Nanobody mutations against a Collinsella HPr family phosphocarrier protein

The starting design was a 126-residue nanobody, modelled against a largely helical face of a Collinsella HPr family phosphocarrier protein. All structures and binding effects described here came from computation, not experiment.

Target sequence: MIEFSHVISDAEGLHARPVALVASAVHPWESSVTVTCRGASTSARDLMGLMGLCARRGDELAVRVEGPDEEACAAALREVFTF

Starting nanobody: EVQLVESGGGLVQPGGSLRLSCAASGRVVSTRDTAWFRQAPGQEREFVAGIKSDDDSTLYADSVRGRFTNSRDNSKNTLYLQMNSLRAEDTAVYYCAAVDKYYNRESNTIEYEFYWGQGTLVTVSS

Computed backbone of the complex, before any changes:
Amino acid sequence: MIEFSHVISDAEGLHARPVALVASAVHPWESSVTVTCRGASTSARDLMGLMGLCARRGDELAVRVEGPDEEACAAALREVFTF
Amino acid sequence: EVQLVESGGGLVQPGGSLRLSCAASGRVVSTRDTAWFRQAPGQEREFVAGIKSDDDSTLYADSVRGRFTNSRDNSKNTLYLQMNSLRAEDTAVYYCAAVDKYYNRESNTIEYEFYWGQGTLVTVSS
Repeated sequence: MIEFSHVISDAEGLHARPVALVASAVHPWESSVTVTCRGASTSARDLMGLMGLCARRGDELAVRVEGPDEEACAAALREVFTF
Repeated sequence: EVQLVESGGGLVQPGGSLRLSCAASGRVVSTRDTAWFRQAPGQEREFVAGIKSDDDSTLYADSVRGRFTNSRDNSKNTLYLQMNSLRAEDTAVYYCAAVDKYYNRESNTIEYEFYWGQGTLVTVSS
């Protein structure tokens, strides 16, 4: 199990564009990827769930990666969380 | 190819109700994830409500939960947003959106593309 966090700097928050980037990046991996914001959690594979977090600039996203390929998956995802 | 046209916006008093419609081309409503967004003047577009194509589950932004109801009619290829207990802060241009996805074999990823309507204005003012 690997965890990392990201504080959103994008003025629009976790909007359609970064949501699409995250959901796309998790596709090739087998690991479970969970994103939590302000106590609400969703799968990073769930495009609508990510948008429904309604995360804003300044919010902290906690990302949890668990699975057989968790190290490579987490490394790839860290590069996507730049918004 | 994908066309979305919103309607039903207008001027309403606080506490009032409006029902928005989004007419879609093709079989967009039954085959794609769909959502409503809104954009107030000088602000960024924000998520309001969504419907997942897989299981018809609905999601709502916290600011509208309990007041807005998102639904669809697949036979009419139309999305609806019932807005009750409207407040001044709900004033915005409301957009419907559909999400198309494409598998990119070379990168082994799914790419997402959002299609937007032109919007319908909702003004909540006394």

Numbering runs sequentially along each chain, not by an antibody scheme. Binder Asp33 and Ala35 (CDR1), Phe47 (framework), and Lys52 and Leu59 (CDR2) surrounded target Met48, with Lys52 also forming a salt bridge to target Asp46. Framework Phe37 and Phe47 lay against target Met51. In CDR3, Val99 met target Leu47, Tyr103 and Ile110 met target His27, Tyr112 covered target Ala20, Ala23, Ser24 and Leu47, and Phe114 touched target Ala16 and Met51. Each round mutated the binder from the best design so far, called the reference.

1. Ile51Gly and Leu59Phe, in CDR2, were probably a neutral change, by prediction. Position 51 only grazed target Met48 with either residue. Phe59 kept leucine's contact with Met48 and also reached target Gly49, without evident benefit. Neither mutation was kept.

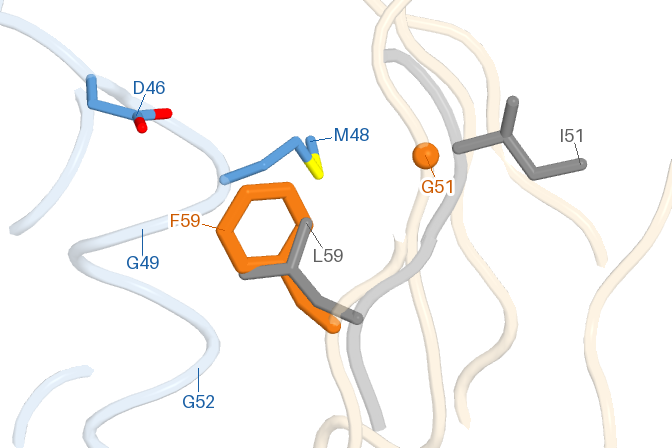
Leu59Phe and Ile51Gly near target Asp46, Met48, Gly49 and Gly52, with old side chains gray, new ones orange and target residues blue. The close-ups each come from a single predicted structure, whose polar contacts are dashed; the text follows the consensus of the predictions, so the two can differ.

2. With Tyr112Met and Phe114Ser, in CDR3, predicted binding was greatly diminished. The pose shifted: Met112 left target Ala23 and Ser24 for Ala16, Val19 and Met51, while Ser114 hardly reached Ala16. Losing both aromatic rings probably left this nonpolar surface poorly covered.

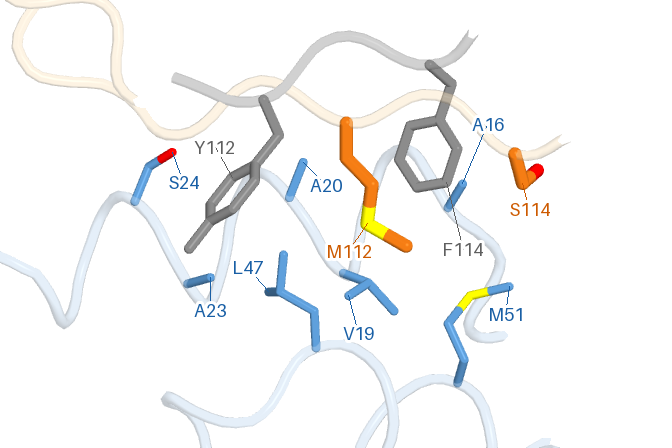
Tyr112Met and Phe114Ser with target Ala16, Ala20, Ala23, Ser24, Leu47 and Met51.

3. Given Gly50Leu (CDR2) and Phe114Trp, the binder was expected to bind less readily. Leu50 pressed against target Met48 and Met51, and Trp114 added nonpolar contacts and a hydrogen bond to the backbone of target Ala16. Binder Leu59 lost Met48, however, so the added bulk may have crowded that methionine.

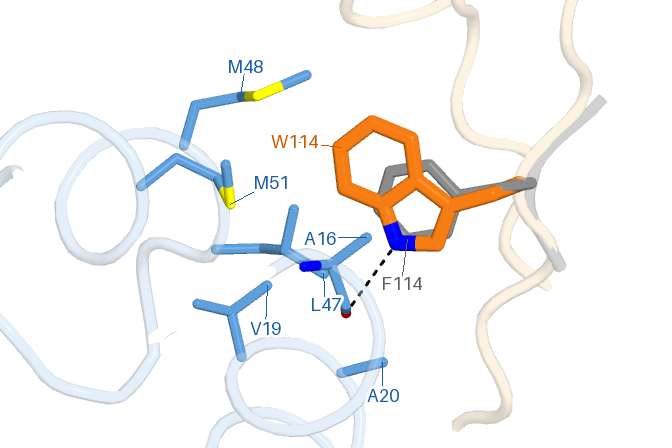
Phe114Trp with target Ala16, Leu47, Met48 and Met51.

4. Asp33Gly, Val99Pro, Tyr103Phe and Phe114Trp gave a binder predicted to be about as tight as the reference. Trp114 again bonded to target Ala16, and Pro99 touched target Leu47 and Met48. Gly33 largely gave up Met48, and Phe103 left target His27. Gains and losses may have cancelled, and the set was dropped.

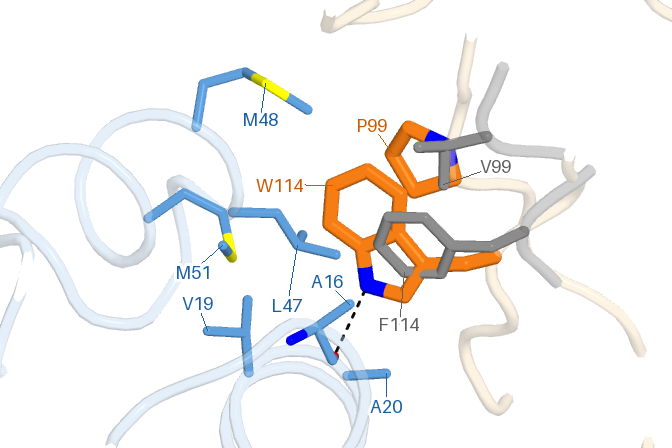
Phe114Trp and Val99Pro with target Ala16, Leu47, Met48 and Met51.

5. Tyr103Ser and Tyr112Arg made what was probably a worse binder in the model. Neither new residue held a stable contact, the pose moved, and binder Ile110 lost its backbone hydrogen bond to target Ser24. A charged arginine seemed ill suited to the alanines and leucine that Tyr112 had covered.

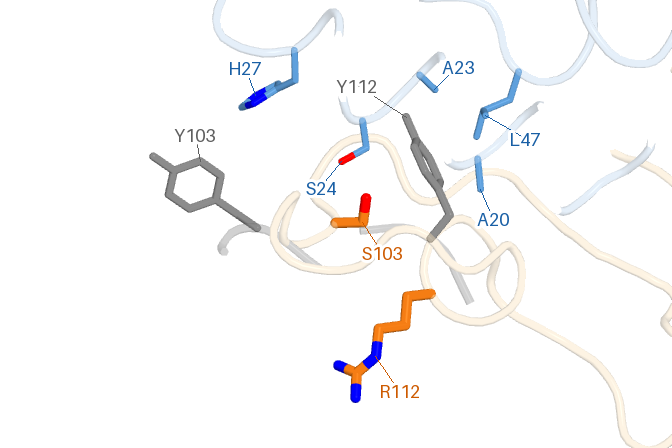
Tyr112Arg and Tyr103Ser with target Ala20, Ala23, Ser24, His27 and Leu47.

6. Tyr112Phe and Phe114Trp left computed binding essentially unaffected. Phe112 retained target Ala23, Ser24 and Leu47, exchanged Ala20 for His27, and took over the backbone bond to Ser24 from binder Ile110. Trp114 bonded to target Ala16 as before. The tyrosine hydroxyl appeared dispensable in this pairing, but the reference stayed.

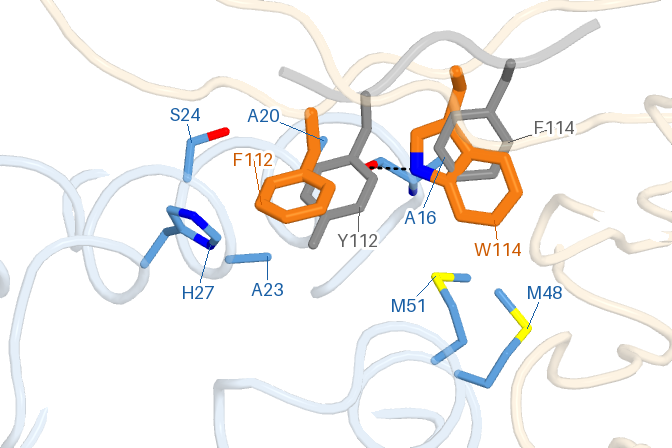
Tyr112Phe and Phe114Trp with target Ala16, Ala23, Ser24, His27, Met48 and Met51.

7. After Asp33Tyr and Ile110His, the nanobody was predicted to bind less readily. Tyr33 extended to target Leu47, and His110 added a hydrogen bond to target His27, while binder Tyr103 lost its contact there. These mostly added contacts did not explain the decline.

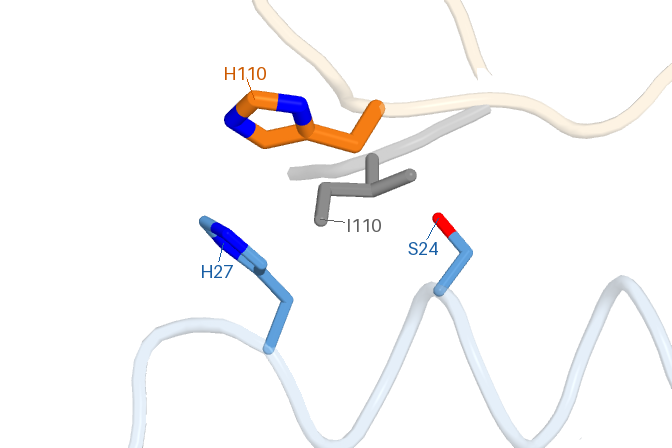
Ile110His with target Ser24 and His27.

8. Gly50Trp and Ile110Ser produced a far looser predicted binder than the reference. No reliable pose emerged, so new contacts could not be read. Gly50 had sat right beside target Met48, where an indole may not fit, and serine removed the nonpolar side chain that had met target His27.

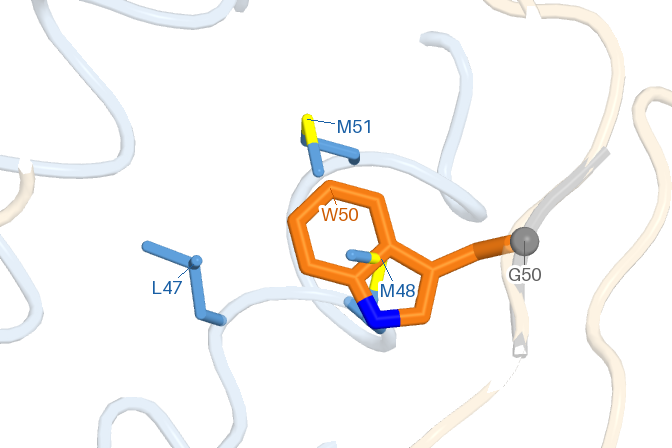
Gly50Trp, laid onto the earlier design's pose, with target Leu47, Met48 and Met51.

9. Val99Ile and Thr109Arg, in CDR3, probably made a better binder, by prediction, and this became the reference. Ile99 touched target Leu47 as valine had, and Arg109 only skimmed target Ser24. A salt bridge appeared elsewhere, between framework Glu46 and target Arg56. The mutated residues' own contacts offered little explanation.

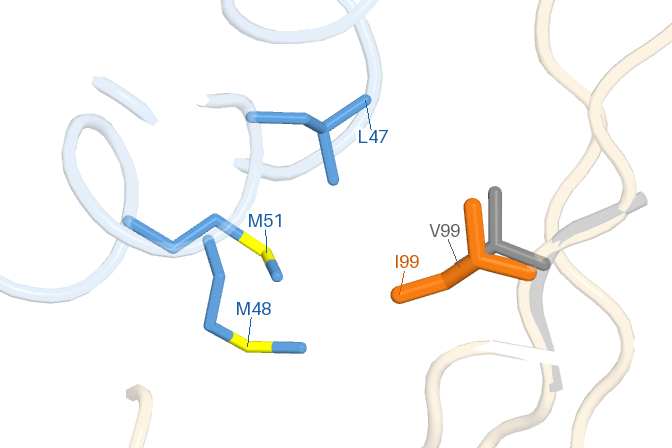
Val99Ile with target Leu47, Met48 and Met51.

10. Lys52His, Ile99Val, Tyr102Phe and Ile110Val enhanced predicted binding and were carried forward. His52 replaced the salt bridge to target Asp46 with a hydrogen bond and close packing, while still touching target Met48. Val110 preserved isoleucine's contacts, the restored Val99 sat lightly by target Leu47, and CDR3 position 102 still had no lasting contact. Binder Phe114 gained target Val19, and the bridge to target Arg56 disappeared. No single mutation could be credited.

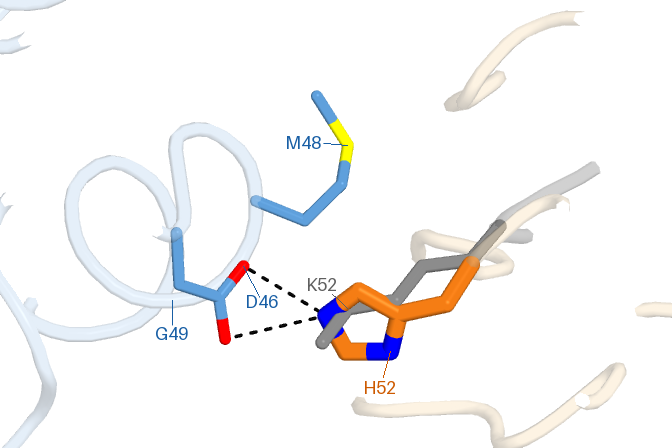
Lys52His with target Asp46, Met48 and Gly49.

11. Carrying Ile51Tyr, Leu59Phe, Tyr112Ala and Phe114Leu, the binder was expected to bind far less readily. The complex could not be placed with confidence. Phe59 had been tolerated in round 1, so removal of both CDR3 rings, as in round 2, was a likelier cause, though Tyr51 may have contributed.

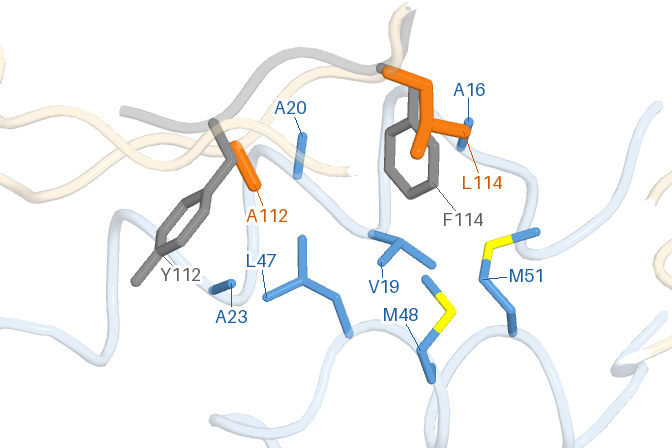
Phe114Leu and Tyr112Ala, laid onto the earlier design's pose, with target Ala16, Ala20, Ala23, Leu47, Met48 and Met51.

12. Gly50Pro, Leu59Asp, Val110Ile and Tyr112Trp yielded a much looser computed binder than the reference, again without a dependable pose. Ile110 had served in earlier references. Proline could have distorted CDR2, aspartate replaced a nonpolar partner of target Met48 with a charge, and tryptophan enlarged a well-packed ring.

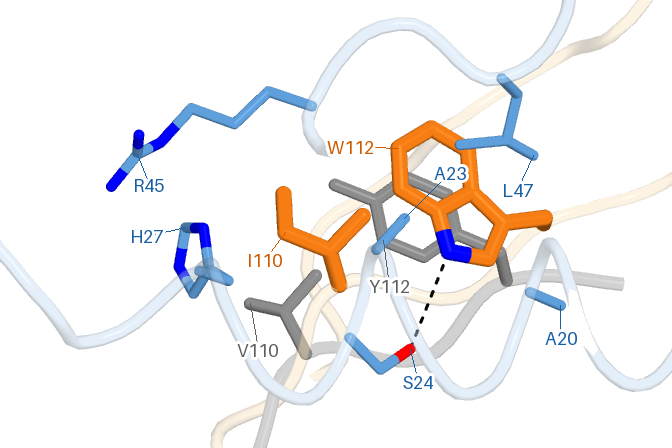
Tyr112Trp and Val110Ile with target Ala20, Ala23, Ser24, His27 and Leu47.

13. Val99Ala and Tyr112Trp were modelled as a probably worse binder. Ala99 just brushed target Leu47. Trp112 held target Ala23 and Leu47 and took the backbone bond to Ser24 from binder Val110, but no longer packed against Ala20 or Ser24. The larger ring may have matched this patch less well.

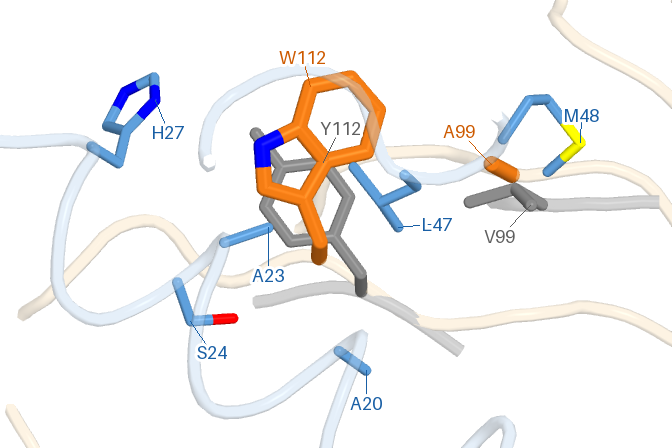
Tyr112Trp and Val99Ala with target Ala20, Ala23, Ser24, Leu47 and Met48.

14. Thr34Ser (CDR1) and Val99Asp sharply diminished predicted binding. Position 34 remained marginal to target Met48, while Asp99 lay against target Leu47, and the backbone bond to target Ser24 passed from binder Val110 to Tyr112. Burying a carboxylate against leucine was the likely cost.

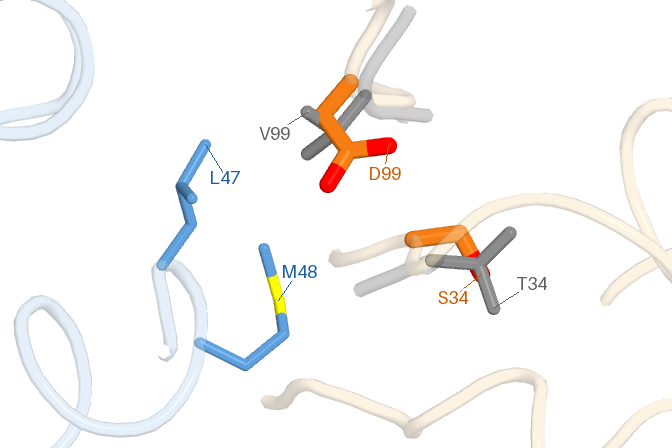
Val99Asp and Thr34Ser with target Leu47 and Met48.

15. With Asp33His and Val99Leu, the nanobody was computed to bind much less readily. His33 stayed on target Met48 and removed a like-charge pairing with target Asp46. Leu99 moved onto target Leu47, while binder Phe114 lost both Leu47 and Val19. Since isoleucine had been accepted at 99, leucine's shape may have disturbed the packing, or His33 may have been responsible.

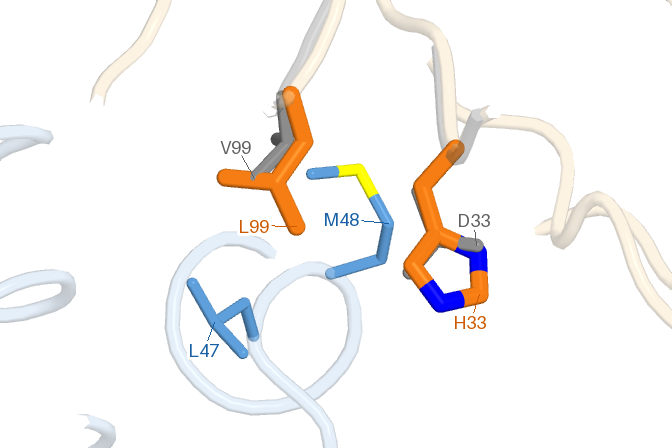
Asp33His and Val99Leu with target Leu47 and Met48.

16. His52Arg and Lys101Glu (CDR3) gave a tighter predicted binder than the reference and replaced it. Arg52 restored the salt bridge to target Asp46 while packing against both Asp46 and Met48, and binder Asp33 no longer sat close to that aspartate. Lys101 had only grazed target His27, and Glu101 made no persistent contact. Arginine's pairing of charge and packing plausibly helped, although it was not tested alone.

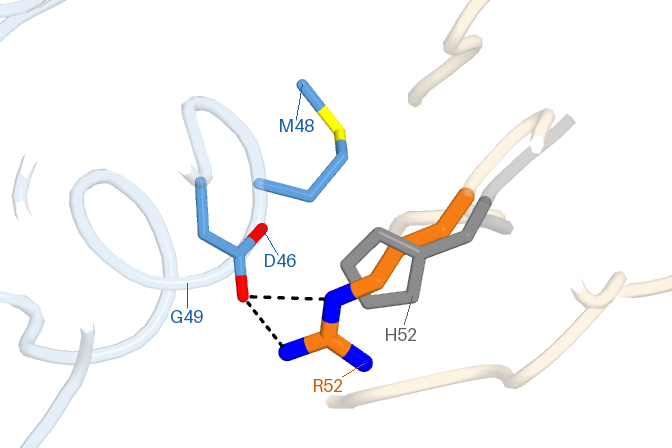
His52Arg with target Asp46, Met48 and Gly49.

17. Arg109Tyr and Tyr112Gly probably made a far worse binder, according to the model. Tyr109 lost the slight contact arginine had with target Ser24. Gly112 scarcely reached target Ala20, Ser24 and Leu47, so the missing ring probably accounted for most of the loss.

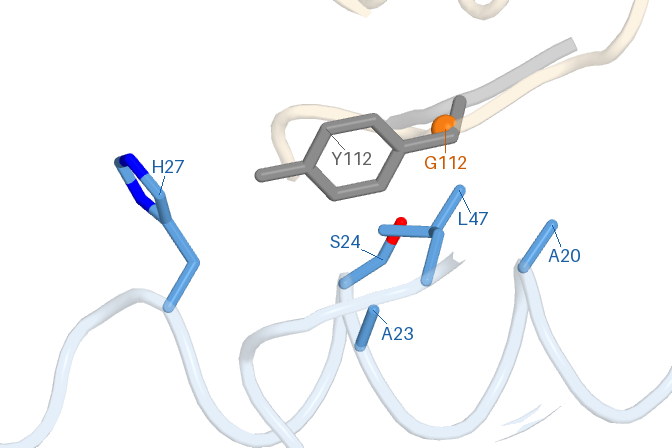
Tyr112Gly with target Ala20, Ala23, Ser24 and Leu47.

18. Asp33Trp, Ile51Leu, Arg52Tyr and Leu59Ala greatly diminished computed binding. Trp33 reached target Met51 and Leu51 stayed peripheral, but Tyr52 gave up the salt bridge to target Asp46. Ala59 only skimmed target Met48, which binder Ala35 and Phe114 also lost. The enclosure around that methionine appeared to have loosened.

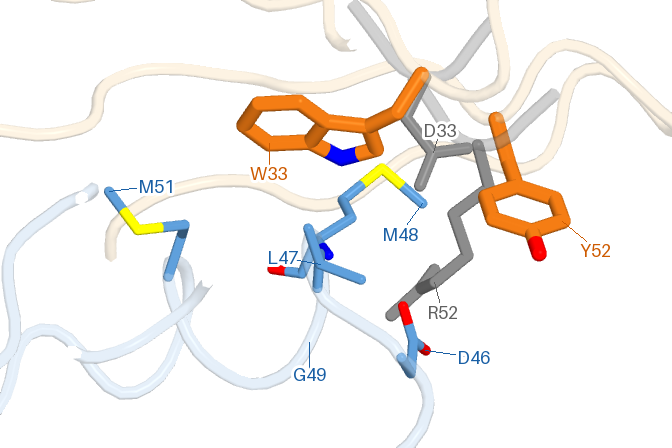
Arg52Tyr and Asp33Trp with target Asp46, Met48 and Met51.

The best design was that of round 16, with a confidently modelled interface and far better predicted binding than the start. Its net mutations were Lys52Arg, Lys101Glu, Tyr102Phe, Thr109Arg and Ile110Val.

Final nanobody: EVQLVESGGGLVQPGGSLRLSCAASGRVVSTRDTAWFRQAPGQEREFVAGIRSDDDSTLYADSVRGRFTNSRDNSKNTLYLQMNSLRAEDTAVYYCAAVDEFYNRESNRVEYEFYWGQGTLVTVSS

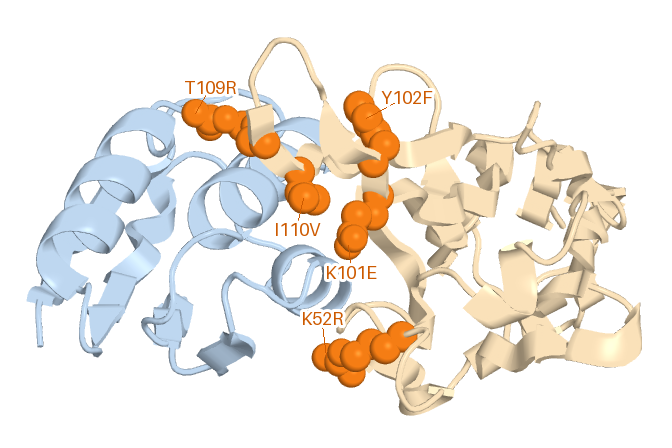
The whole final complex, with the target pale blue, the binder pale orange and side chains that differ from the start as orange spheres.

The predictions favored a close, mostly nonpolar fit around target Leu47, Met48 and Met51, supplied by binder Ala35, Phe37, Phe47, Leu59 and Phe114. They favored tyrosine or phenylalanine at binder 112, over target Ala23 and Ser24, and phenylalanine or tryptophan at 114, by target Ala16. Valine or isoleucine suited 99, and also 110, beside target His27. Binder 52 was best served by a partner for target Asp46, with arginine in the top design.

Although mutations always came in groups, the predictions consistently disfavored designs that replaced binder Gly50, put a ring at 33, or lost the ring at 112 or 114. Designs with a charge at 59, 99 or 112 also fared poorly, and extra contacts from bulkier side chains were no assurance of better predicted binding.